Designing a minibinder for a Gemmiger DUF3783 protein

A tryptophan sits in a loop of the target, a DUF3783 domain-containing protein from Gemmiger, between a strand and a long helix that the starting binder also touches. All structures and changes in binding described here come from computation, and none is measured.

Target sequence: MKAHIHQDPRALLLWGIFPETPGCDELLRRAAAFRLNPRFVGAADFDTTIGDLCAGKASVPVQNLPDPLPLADTRAMIVGGLRYDNGDLNAWLDAVKKTGLTFPVRAAVTPTSAAWTLGHLLEELSAEHAALGSSQAEQAQ

Starting binder: QSSALPLFLLDDDPEINRKQFELVDEPRPIEEFKEFIEFVGERRGGKYAEIMKKLIEKRLRERERERQ

The binder has 68 residues, so any higher number belongs to the target. Every substitution is in the binder, and each variant is compared with the parent sequence, the best design up to that point.

What do I51->F and K58->R do in the binder's third helix, where I51 rests against target A131, L132 and S135, and K58 forms a salt bridge with E124? The pair is predicted to be helpful and joins the parent sequence. The binder shifts: F51 lies against A127, E128 and A131, R58 keeps the bridge, and P6 gains contacts with T110, T112 and W116. A broad ring may cover the small alanines better, though neither substitution is tested alone.

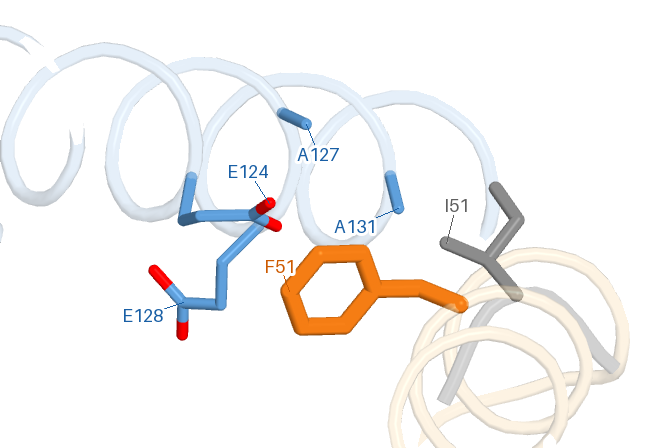
I51->F near target E124, A127, E128 and A131, with the old binder laid onto the new pose, the old side chain gray, the new one orange and target residues blue. Here and below, any dashes link polar atoms that lie close in one sampled model; the text goes by what most predictions agree on, which may be fewer bonds.

How about R44->K with L55->T? R44, in the second helix, touches target L132 and makes a backbone hydrogen bond with S135, while L55 only grazes E124. The variant is predicted to be harmless but no gain, so the parent sequence stands. Lysine keeps both contacts, probably because it is also long, and T55 stays peripheral.

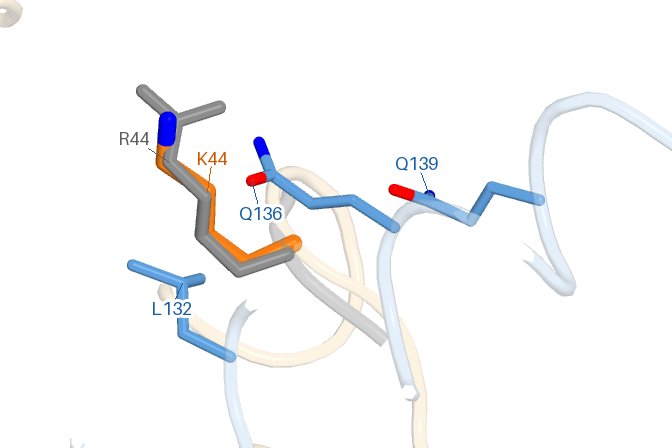
R44->K beside target L132, Q136 and Q139.

What follows from L9->M and Y48->H? L9, in the binder's first loop, touches target E128; Y48, in the third helix, hydrogen-bonds to E128 and S135 and lies against A131 and L132. Together they are predicted to be very harmful. M9 reaches more of the helix, but H48 loses E128 and A131, and F8 leaves Y84 and L89. Histidine may be too short to replace the tyrosine.

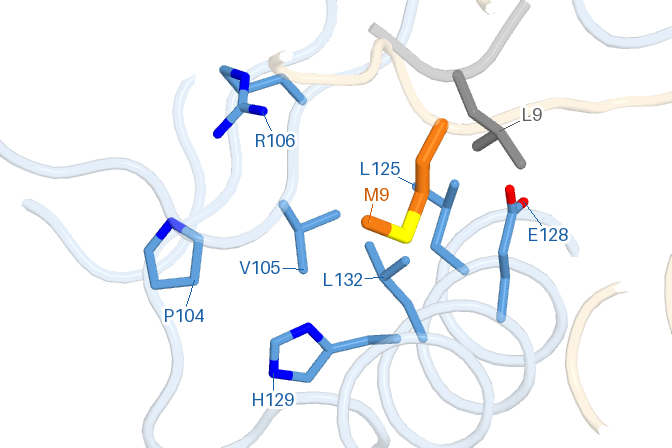
L9->M among target V105, L125, E128, H129 and L132.

And if D11->N, at a residue barely reaching target R106, accompanies Y48->F, at the tyrosine bonded to E128? This is predicted to be harmful. N11 remains marginal, while F48 holds only L132, and R44 and K47 lose their bonds to S135. The missing hydroxyl is a plausible cause, since phenylalanine cannot donate a hydrogen bond to glutamate.

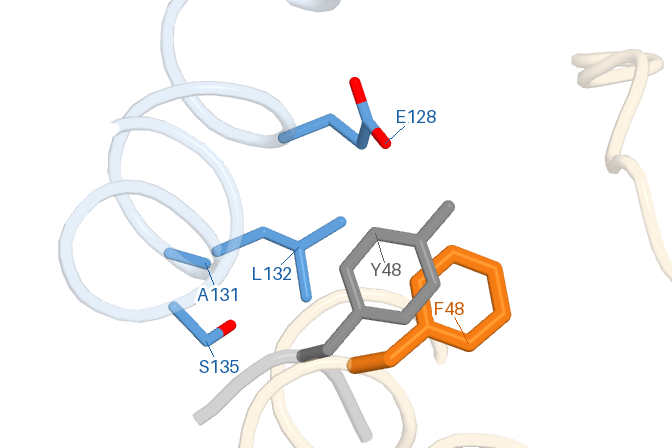
Y48->F with target E128, A131, L132 and S135.

What comes of R18->Q and F51->L, given that R18, in the first helix, makes a backbone hydrogen bond with target Y84 and F51 covers A127, E128 and A131? The result is predicted to be strongly harmful. Both new residues hardly touch the target, and the binder shifts, pulling P6 from its site. This fits the idea that the ring at 51 helps set the pose.

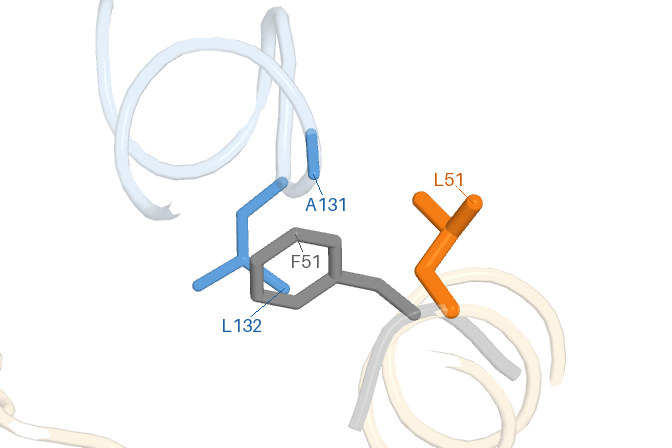
F51->L near target A131 and L132, with the old binder laid onto the new pose.

How does the binder take D25->E and R59->L? Loop residue D25 skims the target's H4 and P111, and R59, in the third helix, leans on T112. The pair is predicted to be very harmful. E25 has no lasting contact and L59 moves to W116, small differences that do not explain so large a loss.

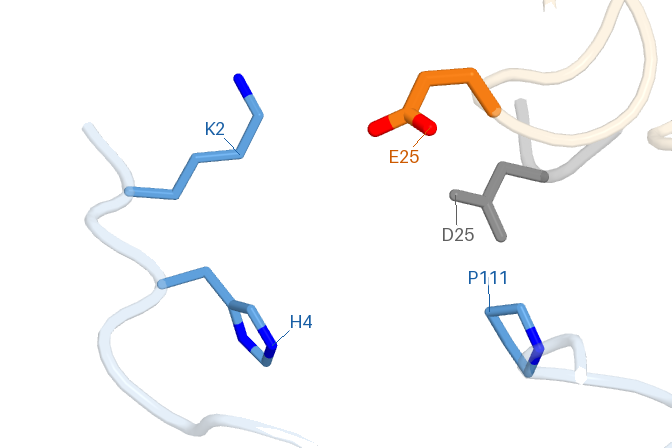
D25->E near the target's K2, H4 and P111.

What about P6->S, D12->T and G46->H together? P6 sits against target T112 and W116 with a backbone hydrogen bond to T110, D12 forms a salt bridge with R106, and G46 brushes S135. They are predicted to be severely harmful. S6 keeps only W116, T12 loses the bridge, and H46 finds no steady partner. Losing proline's rigidity or aspartate's charge could each matter.

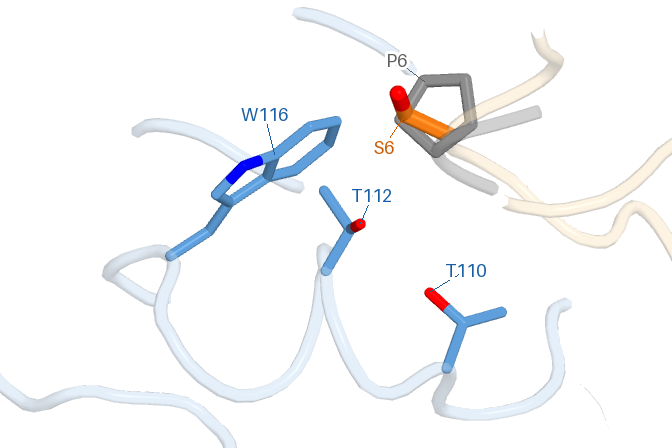
P6->S beside target T110, T112 and W116.

Where do R43->H and R44->T lead, when R43 just reaches target Q139 and R44 holds L132 and S135? The variant is predicted to be highly harmful. Neither new residue stays in contact, and Y48 loses its bond to E128. Threonine is probably too short for position 44, and its branching suits a helix poorly.

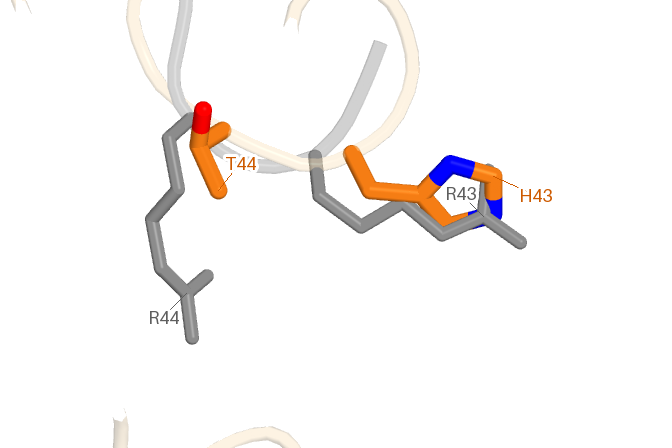
R44->T and R43->H, with the old binder laid onto the new pose and no target residue close enough to draw.

What is the effect of F8->Y with E42->A? F8 touches target Y84, L89 and A108 and pairs its backbone with A108, whereas E42 grazes Q139. The combination is predicted to be very harmful. A42 changes little, but Y8 moves over to W116, E124, L125 and E128, bonding to E124 and abandoning the backbone pairing. The hydroxyl may be unwelcome in the largely nonpolar original site.

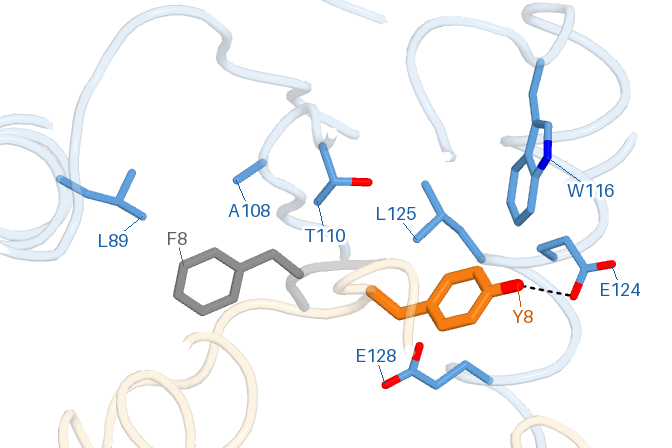
F8->Y amid target L89, A108, W116, E124, L125 and E128.

How do L9->I, F21->Y and R44->H fare? L9 touches target E128, F21 in the first helix lies against Y84 and D85, and R44 meets L132 and S135. The trio is predicted to be helpful, and all three enter the parent sequence. I9 and H44 preserve the old contacts, while Y21 adds a hydrogen bond to D85. That bond is a likely contributor, and isoleucine may favor an extended backbone, but the credit cannot be divided.

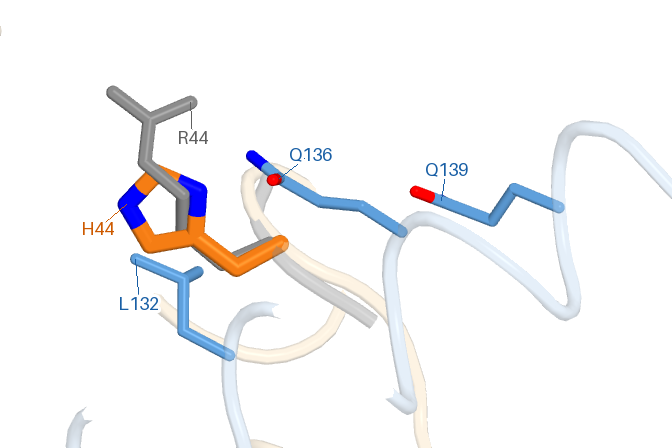
R44->H beside target L132, Q136 and Q139.

What happens with L5->E and D11->I, at loop residues that only skim target T110 and T112, and R106, respectively? This variant is predicted to be strongly harmful. E5 hydrogen-bonds to T112 and I11 reaches L132, but P6 loses T110, T112 and W116. The new contacts seem to come at the cost of the loop's placement.

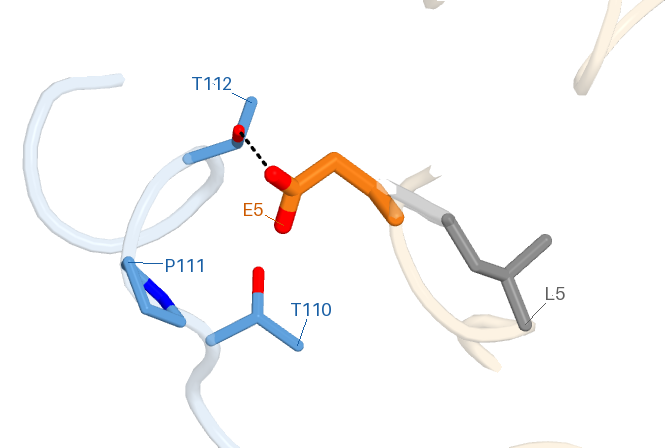
L5->E near target T110, P111 and T112.

And P6->L with D25->G, where P6 holds target T110, T112 and W116 and D25 brushes P111? These are predicted to be very harmful. L6 barely reaches T110, G25 has no steady contact, and V24 and R59 lose their hold on the same target loop. Both substitutions add flexibility, which may loosen this region.

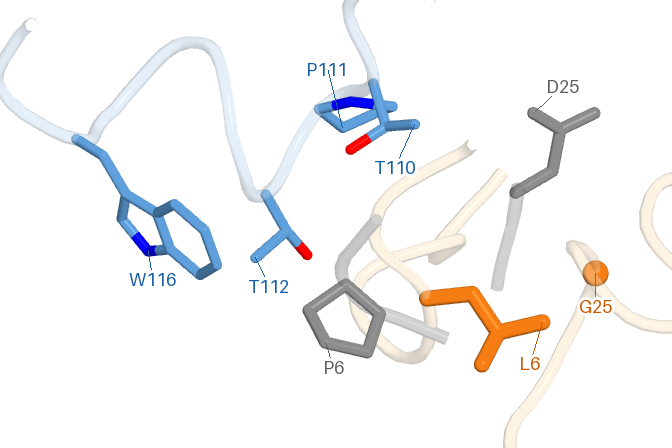
P6->L and D25->G near target T110, P111, T112 and W116.

What of P6->N, Y21->N and H44->S, which replace the residues meeting target W116, D85 and L132, respectively? The set is predicted to be severely harmful. The pose shifts, and although N6 retains proline's contacts, N21 loses D85 and S44 disengages. The shorter side chains at 21 and 44 probably cannot span the gap.

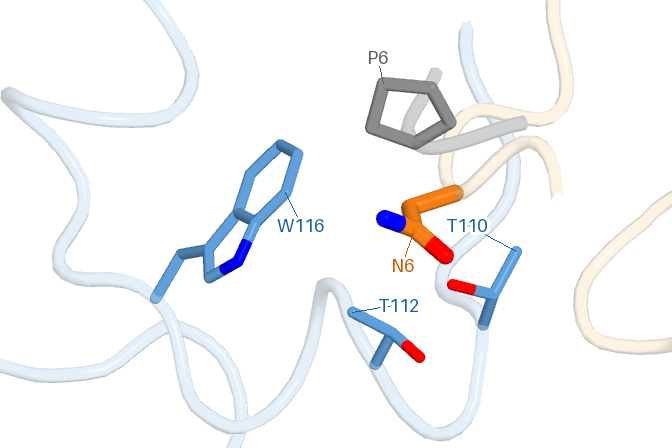
P6->N with target T110, T112 and W116.

How do D11->L, G45->A and Y48->D work out? D11 grazes target R106, G45 makes a backbone hydrogen bond with S135, and Y48 bonds to E128 while covering A131 and L132. They are predicted to be highly harmful. L11 stays marginal, A45 and D48 lose steady contact, and the binder shifts. Aspartate lacks the ring and is likely repelled by E128.

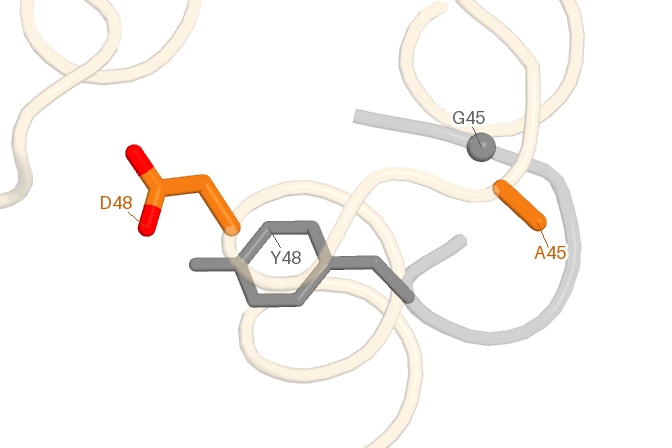
Y48->D and G45->A, with the old binder laid onto the new pose and no target residue near enough to draw.

What do L10->W and V24->G bring? L10 nestles among target L89, L93, R106, A107 and A108, pairing its backbone with R106, and V24 touches T110. The pair is predicted to be very harmful. W10 keeps the pairing but loses A107 and A108, and G24 gives up T110. Tryptophan may be too bulky to settle as leucine does.

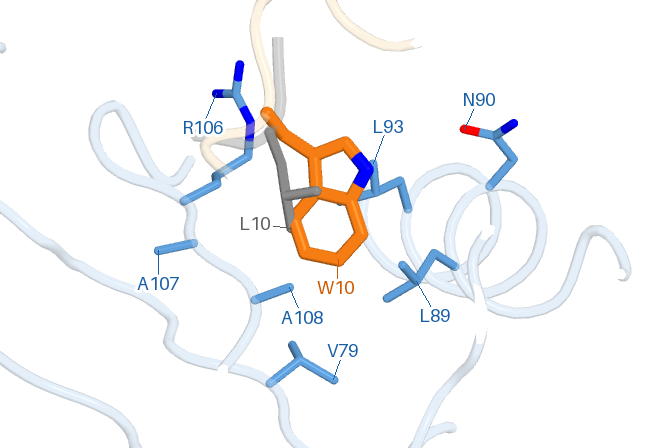
L10->W among target V79, L89, L93, R106, A107 and A108.

What results from I9->T, N17->S and G45->Q, where I9 touches target E128, N17 skims Y84 and L93, and G45 bonds to S135? The variant is predicted to be strongly harmful. T9 gains a hydrogen bond to E128 and S17 meets Y84, but Q45 disengages, and H44 and K47 lose their bonds to S135. The turn at 45 may need a backbone shape that glycine adopts most easily.

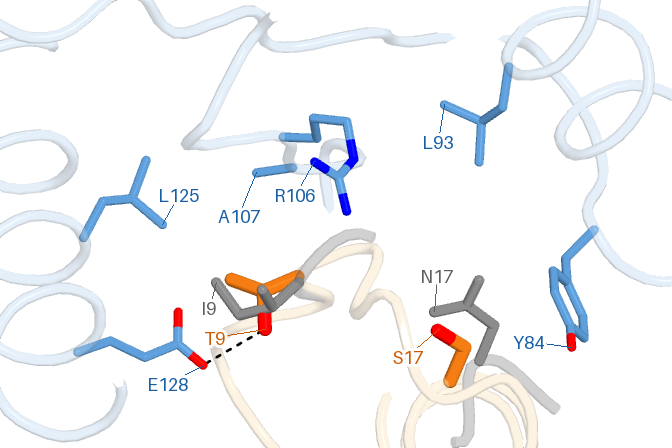
I9->T and N17->S near target Y84, L93, R106, L125 and E128.

The best design overall carries L9->I, F21->Y, R44->H, I51->F and K58->R. It is predicted to bind far better than the start, and its interface is modelled with confidence.

Final binder: QSSALPLFILDDDPEINRKQYELVDEPRPIEEFKEFIEFVGERHGGKYAEFMKKLIERRLRERERERQ

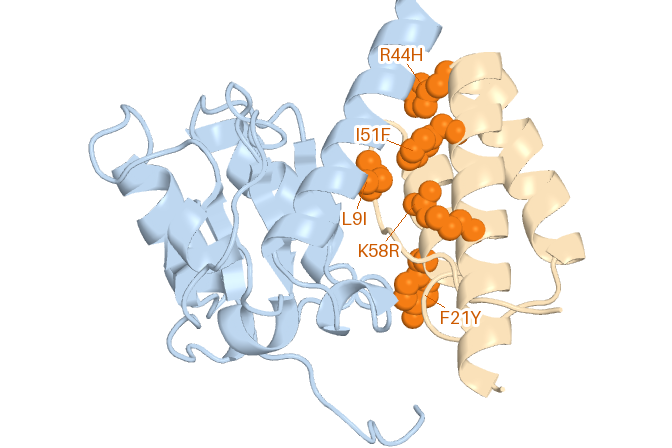
The whole final complex, with the target pale blue, the binder pale orange and side chains that differ from the start as orange spheres.

What does this target want from a binder? Since the substitutions come in groups, single preferences are inferences. The predictions favor an extended loop whose backbone pairs with target R106 and A108, with nonpolar F8 and L10 against L89, isoleucine at 9, rigid P6 beside W116 and acidic D12 opposite R106. Tyrosine at 21 suits Y84 and D85. Along the target helix, they favor tyrosine at 48 for E128, phenylalanine at 51 over A127 and A131, a positive charge at 58 for E124, glycine at 45, and a side chain at 44 long enough to reach L132.

The predictions disfavor short residues at 21 and 44, a hydroxyl at 8, extra bulk at 10, replacing P6, G45 or Y48, and new contacts won by displacing established ones.